User: The target is a helix-turn-helix transcriptional regulator from Bacillaceae, possibly just one domain of it, and the binder is a nanobody.

Target: MYILMQYRKNERLIKLRKEKGLTQKNLADALNMNQSMISCVETGKKEFGKENKVKVANYFGVTVEYLFYERYMNETA

Starting design: QVQLQESGGGLVQAGGSLRLSCAASGSISSLYMMTWYRQAPGKQREWVATMSSTGILSYASSVEGRFTLSRDNAKNTVYLQMNSLKPEDTAVYYCNLFQGGRDYWGQGTQVTVSS

In silico complex, binder last:
């Protein structure tokens, strides 16, 4: 039996943060967030609420969809 | 499609000031992130300061209180005002622009702080 009590690991956030040379503490301080919250979101233990998703996505200049919903805008027209 | 040009580096005595500029040209969106990094000889490149796409400013602890970011949107230029410079600030400073999921890099500008 499985109880799924966690979200998916956010590999895009991890990759983007690391590519920018930022530690979890650097990012947390920039966003006025708790470092443990960044860690928990990255590892899938927690998920940001909607306001914090926007705040983090805007920090990087990417869409919420790109960063948290693992979706590129695909013009499938 | 984006070009970056750093300027403002040079030789300065400890305690002095310099202002670095990073001018962006080409296809610049209204949503970009601008970051300064620096690399001293024999060391890894380190993060210095970031202006987020929404204008949130953040600084490495080693420079906080001494370095200040600002932006001129009309010129697509970000400035790094460096005050109270120390010999350990000696490095090549690079600007990076991140937009549309892509990184663009300048060539770097040398900052040398003598004691």
């Amino acid at each position: 039996m499985y109880i799924l009590m966690q979200y998916r690991k956010n590999e895009r956030l991890i990759k983007l943060r690391k590519e920018k040379g930022l530690t979890q503490k650097n990012l947390a301080d920039a966003l006025n967030m708790n470092q443990s919250m960044i860690s928990c979101v990255e590892t899938g233990k927690k998920e940001f609420g909607k306001e914090n998703k926007v705040k983090v996505a805007n920090y990087f200049g990417v869409t919420v969809e790109y960063l948290f919903y693992e979706r590129y805008m695909n013009e499938t027209a | 499609q984006v070009q970056l040009q750093e300027s403002g580096g040079g030789l300065v005595q400890a305690g002095g000031s310099l202002r670095l500029s990073c001018a962006a040209s080409g296809s610049i969106s209204s949503l970009y992130m601008m970051t300064w990094y620096r690399q001293a000889p024999g060391k890894q490149r380190e993060w210095v300061a970031t202006m987020s796409s929404t204008g949130i400013l953040s600084y490495a602890s080693s420079v906080e209180g001494r370095f200040t970011l600002s932006r001129d949107n009309a010129k697509n230029t970000v400035y790094l005002q460096m005050n109270s410079l120390k010999p350990e600030d000696t490095a090549v400073y690079y600007c990076n622009l991140f937009q549309g999921g892509r990184d663009y890099w300048g060539q770097g500008t040398q900052v040398t702080v003598s004691s």

How does the nanobody sit?

Model: Numbering sequentially along each chain, its Met33, Tyr37, Asn96 and Phe98 surround the target's Lys20, which forms a salt bridge with binder Asp103. CDR2 lies along target Asn58 and Tyr59, and framework Trp47 covers target Leu22 and Asn26. All structures and outcomes here are model predictions, untested by experiment.

User: What does G101L do? Binder Gly101, in CDR3, makes no lasting contact.

Model: Predicted binding is stronger. Leucine reaches target Val62 and Tyr66, probably burying greasy surface that glycine leaves exposed. This mutant becomes the parent, the design to beat.

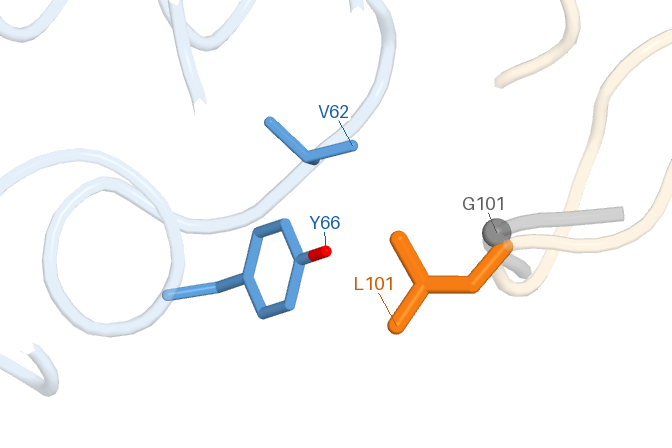
G101L beside target Val62 and Tyr66, with the old side chain gray, the new one orange and target residues blue. The close-ups each come from a single predicted structure, whose polar contacts are dashed; the text counts only contacts that most of the models share.

User: And I56Y? This CDR2 isoleucine rests against target Ala30 and Tyr59.

Model: It outperforms the parent by a wide margin in silico. Tyrosine spans target Leu31, Lys55 and Tyr59, and its broad ring likely covers these helical residues more fully. Binder Ser53 loses hydrogen bonds to the target backbone, while binder Leu31 and Thr50 gain contacts. The parent now carries G101L+I56Y.

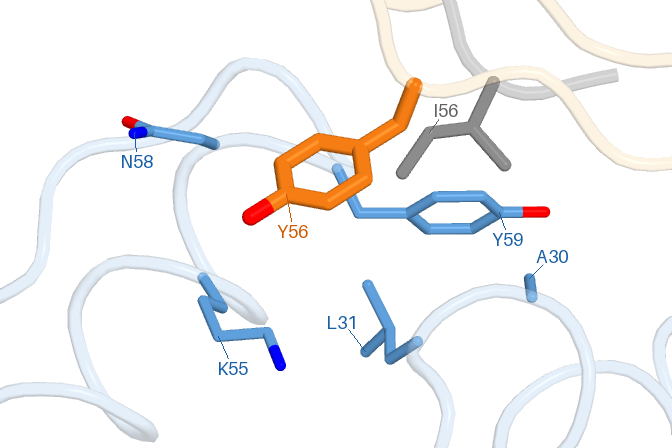
I56Y with target Ala30, Leu31, Lys55, Asn58 and Tyr59.

User: In this parent, binder Leu101 leans on target Tyr66. What about L101Y?

Model: It is less likely to bind, by the model. Tyrosine keeps that contact, touches target Val62 and hydrogen-bonds to target Thr63, so the contacts don't explain the drop. Those bonds may not repay the cost of pulling polar groups out of water.

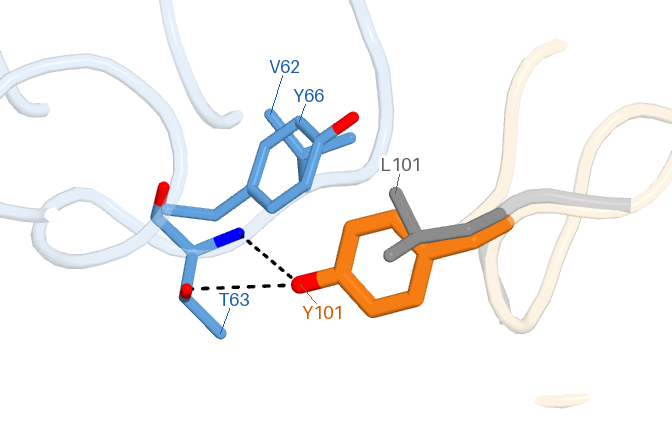
L101Y with target Val62, Thr63 and Tyr66.

User: And L101I, at that same contact with target Tyr66?

Model: Predicted binding is much weaker. Isoleucine still meets Tyr66, but binder Leu31, Thr50 and Tyr56 each lose packing. Branching next to the backbone may shift CDR3 and with it the whole fit, so leucine stays.

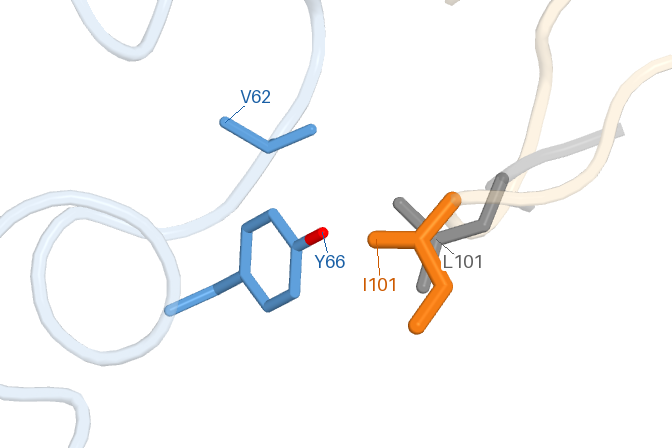
L101I with target Val62 and Tyr66.

User: Binder Thr54, in CDR2, touches target Asn58. How does T54Q fare?

Model: It is predicted to destabilize the complex considerably. Glutamine still touches Asn58, but nearby binder Tyr56 comes away from target Lys55 and Tyr59. The longer side chain may unsettle the loop that presents that ring.

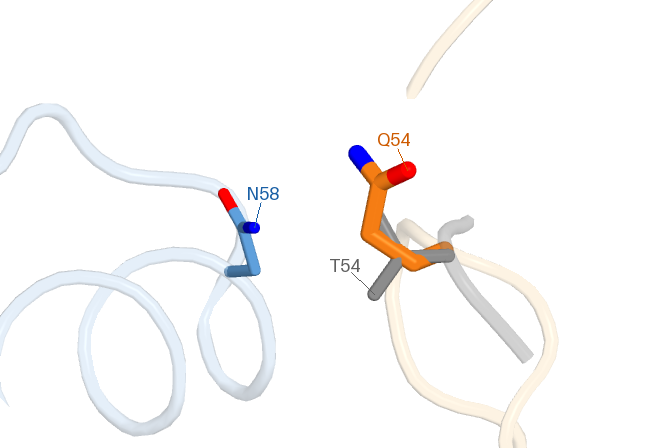
T54Q with target Asn58.

User: Binder Ser58, also in CDR2, contacts target Ala30 and Tyr59 and hydrogen-bonds to the latter. What does S58I do?

Model: It is predicted to be very harmful, and the model cannot place the binder reliably. Isoleucine has no hydroxyl and is probably too bulky here.

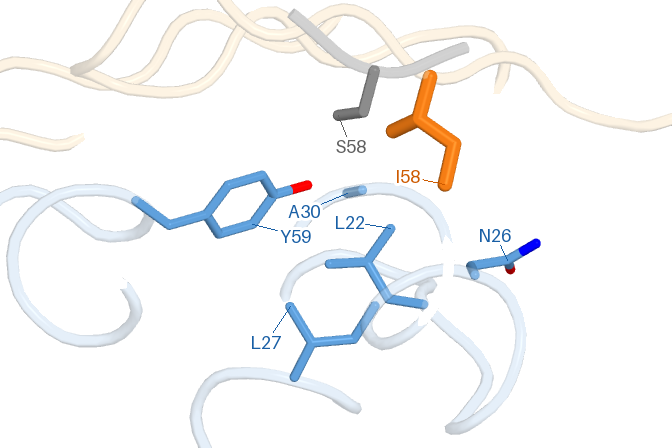
S58I with target Leu22, Asn26, Leu27, Ala30 and Tyr59.

User: What about N96L? This CDR3 asparagine only grazes target Lys20.

Model: The mutant is far less likely to bind, by the model, and has no dependable pose. A greasy side chain may be a poor neighbor for the lysine's charged tip.

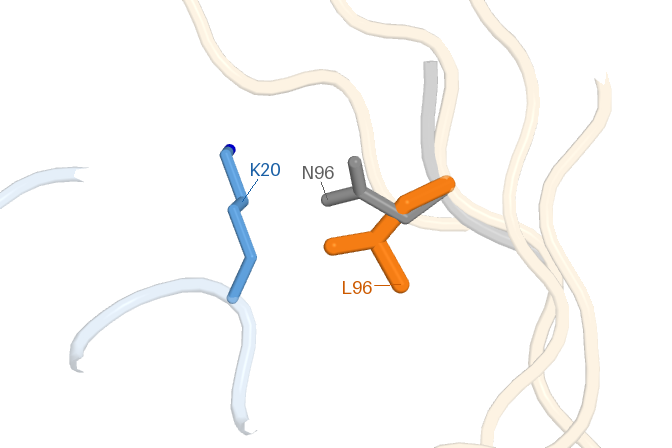
N96L overlaid on the parent's pose, with target Lys20.

User: How does S58N change binder Ser58's hold on target Ala30 and Tyr59?

Model: It underperforms badly in silico. Asparagine merely brushes target Leu22, Asn26 and Tyr59, the hydrogen bond is gone, and binder Tyr56 leaves target Lys55. Being polar seems not to make up for being larger.

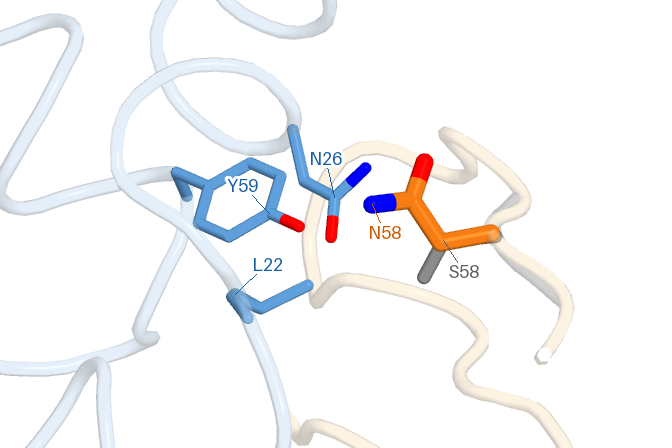
S58N with target Leu22, Asn26 and Tyr59, the parent overlaid on the mutant's pose.

User: And S58T, which keeps a hydroxyl where serine bonds to target Tyr59?

Model: Predicted binding is again much weaker. Threonine only skims target Asn26 and Tyr59, and binder Leu31, Thr50 and Tyr56 lose contacts. Even one extra methyl group appears to crowd the site.

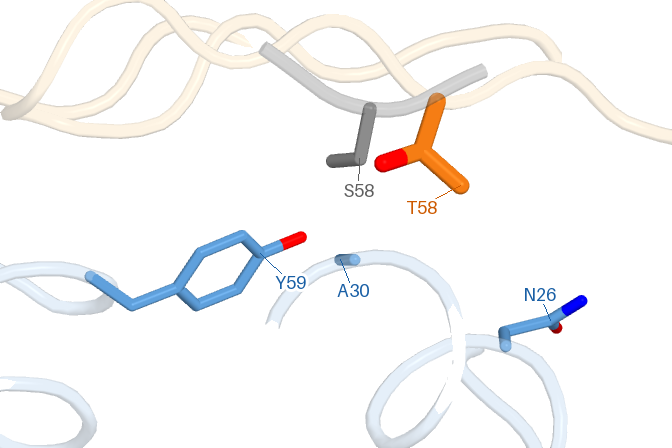
S58T with target Asn26, Ala30 and Tyr59.

User: Binder Tyr56 lies across target Leu31, Lys55 and Tyr59. What happens with Y56T?

Model: The complex is predicted to be strongly destabilized. Threonine makes just a glancing contact with target Ala30, and is presumably too short to cover the ring's patch.

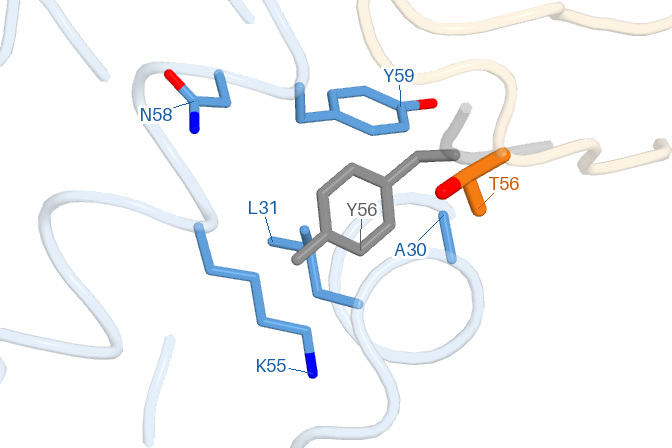
Y56T with target Ala30, Leu31, Lys55, Asn58 and Tyr59.

User: What about T50Y? This CDR2 threonine sits against target Tyr59.

Model: It falls far below the parent in silico, with no trustworthy placement on the target. There may be no room for a ring in this gap.

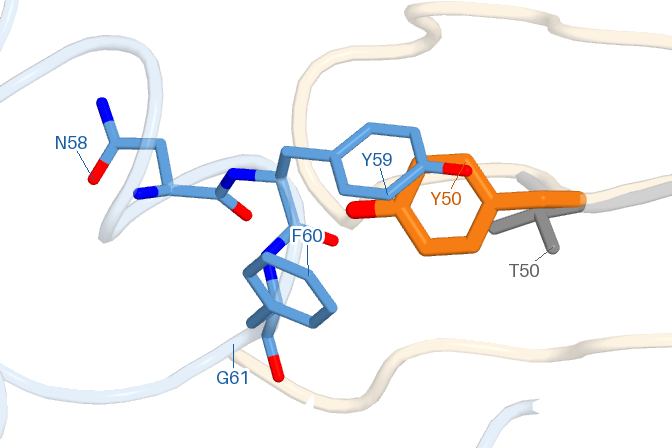
T50Y overlaid on the parent's pose, with target Asn58, Tyr59, Phe60 and Gly61.

User: The binder's own Leu31, in CDR1, rests on target Gly61. What does L31M do?

Model: It is predicted to be very harmful. Methionine finds no stable partner on the target. Glycine leaves the loop's backbone exposed, and compact leucine may settle against it better than a flexible chain does.

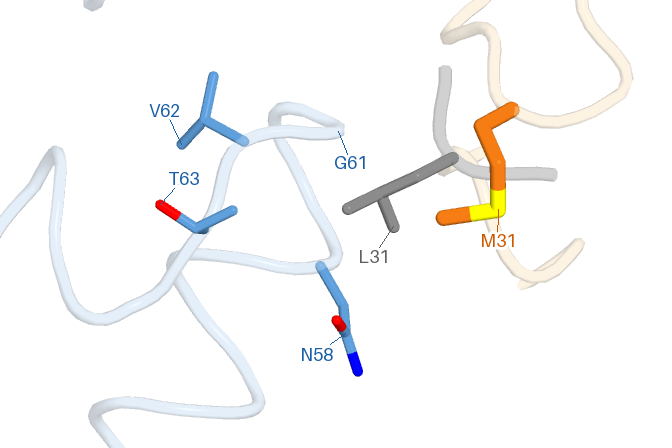
L31M with target Asn58, Gly61, Val62 and Thr63.

User: Binder Phe98, in CDR3, presses against target Leu16 and Lys20. And F98Y?

Model: Binding becomes much less likely, by the model, which finds no convincing pose. The only addition is a hydroxyl, which may be hard to bury against leucine and the lysine's hydrocarbon stem.

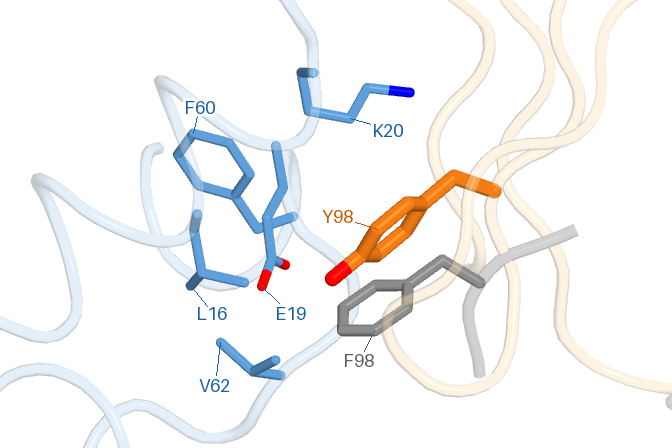
F98Y with target Leu16, Glu19, Lys20, Phe60 and Val62.

User: What does N96T do to binder Asn96's light touch on target Lys20?

Model: Predicted binding is far weaker. Threonine makes no consistent contact, and binder Tyr37 loses its hydrogen bond to the Lys20 backbone, bonding to that of target Glu19 instead. Asparagine may help organize the lysine's surroundings in a way that polarity alone cannot.

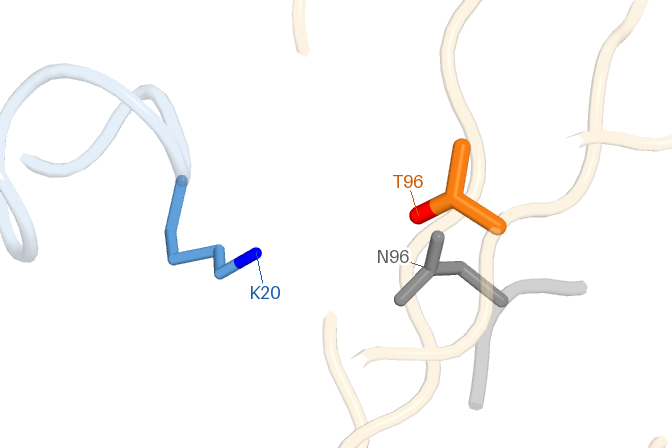
N96T with target Lys20.

User: And Y56S, replacing the binder ring on target Leu31, Lys55 and Tyr59?

Model: It underperforms heavily in silico. Serine hardly reaches Tyr59. As with threonine, a hydroxyl alone does not replace tyrosine, suggesting that the ring's surface is what matters.

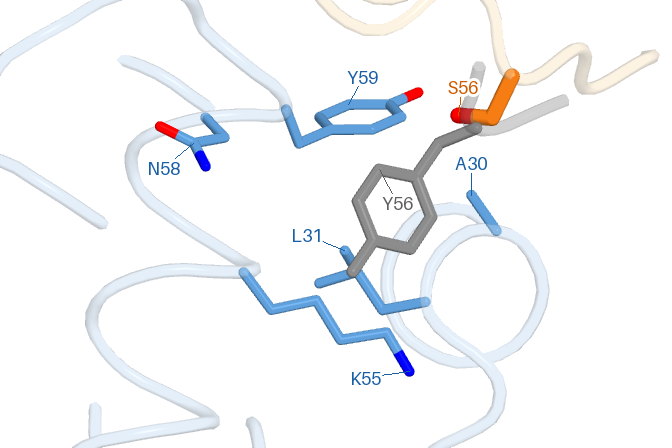
Y56S with target Ala30, Leu31, Lys55, Asn58 and Tyr59.

User: How about N96Y, where the binder's asparagine grazes target Lys20?

Model: It is predicted to destabilize the complex severely, and the pose becomes uncertain. With leucine, threonine and tyrosine all faring poorly, the site seems to need the amide's particular shape and polarity.

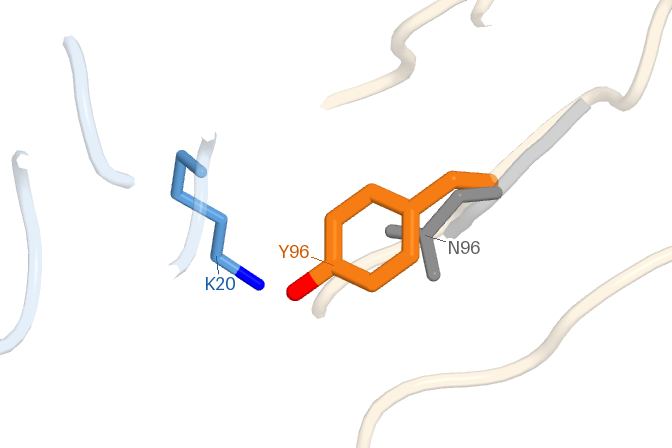
N96Y overlaid on the parent's pose, with target Lys20.

User: What does L31Y do at the binder's contact with target Gly61?

Model: Predicted binding is much weaker. Tyrosine makes no sustained contact, binder Tyr56 loses target Lys55, and binder Asp103 comes near the like-charged target Glu19. The ring probably fits this loop poorly and shifts the binder.

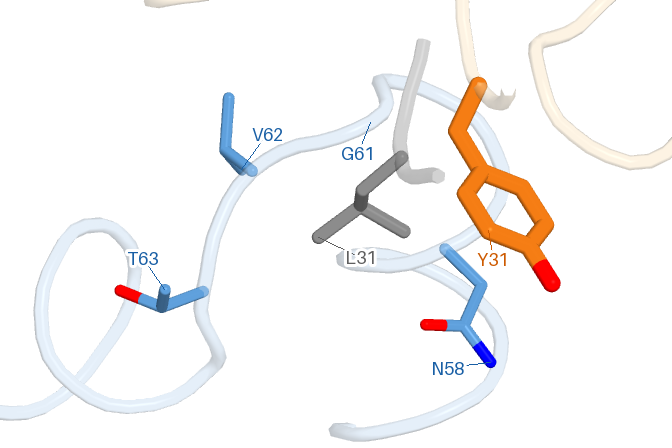
L31Y with target Asn58, Gly61, Val62 and Thr63.

User: And S58G, removing the binder side chain that touches target Ala30 and bonds to Tyr59?

Model: It is predicted to be helpful. Glycine touches both only lightly, while binder Leu31 gains a contact with target Thr63. Since every larger replacement does worse, space here likely matters more than the hydrogen bond. The parent takes on S58G.

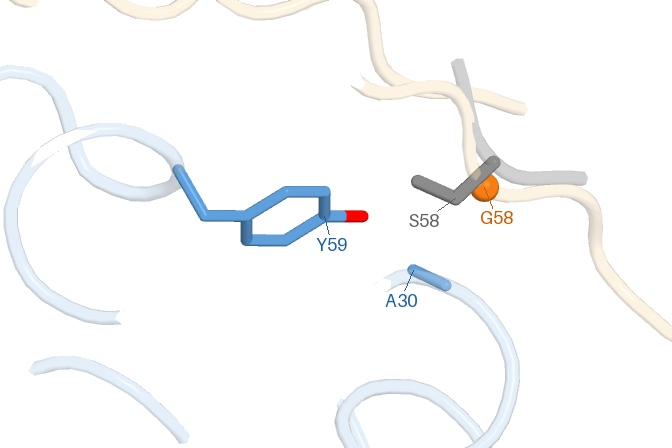
S58G with target Ala30 and Tyr59.

User: Binder Thr50 still sits against target Tyr59. What about T50K?

Model: The mutant is far less likely to bind, by the model, and no reliable pose emerges. Like tyrosine, lysine may be too large, and it could also put a positive charge near target Lys20.

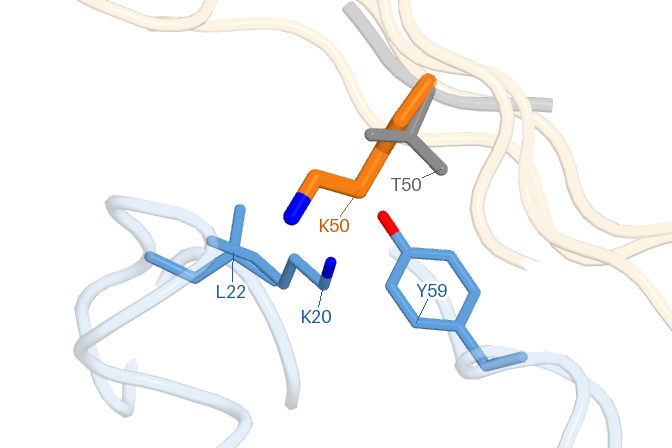
T50K overlaid on the parent's pose, with target Lys20, Leu22 and Tyr59.

User: Which design comes out best?

Model: The one carrying G101L+I56Y+S58G. Its predicted binding is much stronger than the starting design's, and the model is confident of its interface.

Final design: QVQLQESGGGLVQAGGSLRLSCAASGSISSLYMMTWYRQAPGKQREWVATMSSTGYLGYASSVEGRFTLSRDNAKNTVYLQMNSLKPEDTAVYYCNLFQGLRDYWGQGTQVTVSS

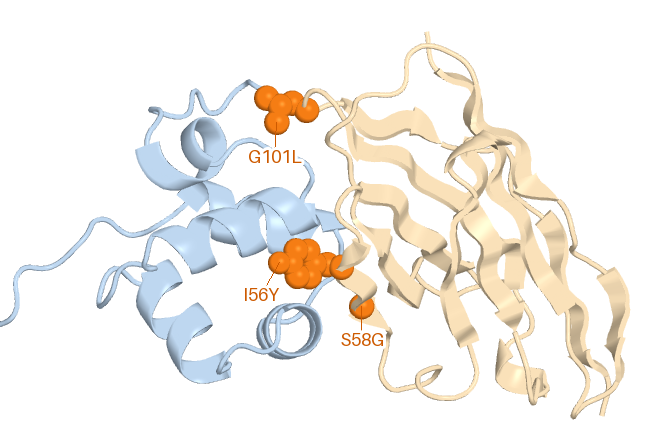
The whole final complex, with the target pale blue, the binder pale orange and side chains that differ from the start as orange spheres.

User: What does this target want from a binder?

Model: The predictions favor well-fitted packing over extra hydrogen bonds. The patch formed by target Leu31, Lys55 and Tyr59 suits a broad aromatic side chain, tyrosine at binder position 56. Around it, CDR2 does best with small residues: threonine at 50 and 54, and glycine at 58. Leucine is preferred at binder position 101, against target Tyr66, and at 31, against the target loop from Gly61 to Thr63.

Target Lys20 is the other hub. In the model, binder Met33, Tyr37 and Phe98 enclose it, with Asn96 alongside and Asp103 pairing with its charge, while binder Trp47 covers target Leu22 and Asn26. Of these binder positions, only 96 and 98 are tested by mutation, and both favor their original residues.

The predictions argue against added bulk at binder positions 50, 54 and 58, a small residue at 56, a hydroxyl on the ring at 98, and replacing Asn96 merely because its contact looks slight. Even close substitutes for the leucines, isoleucine at 101 or methionine at 31, are expected to weaken binding sharply.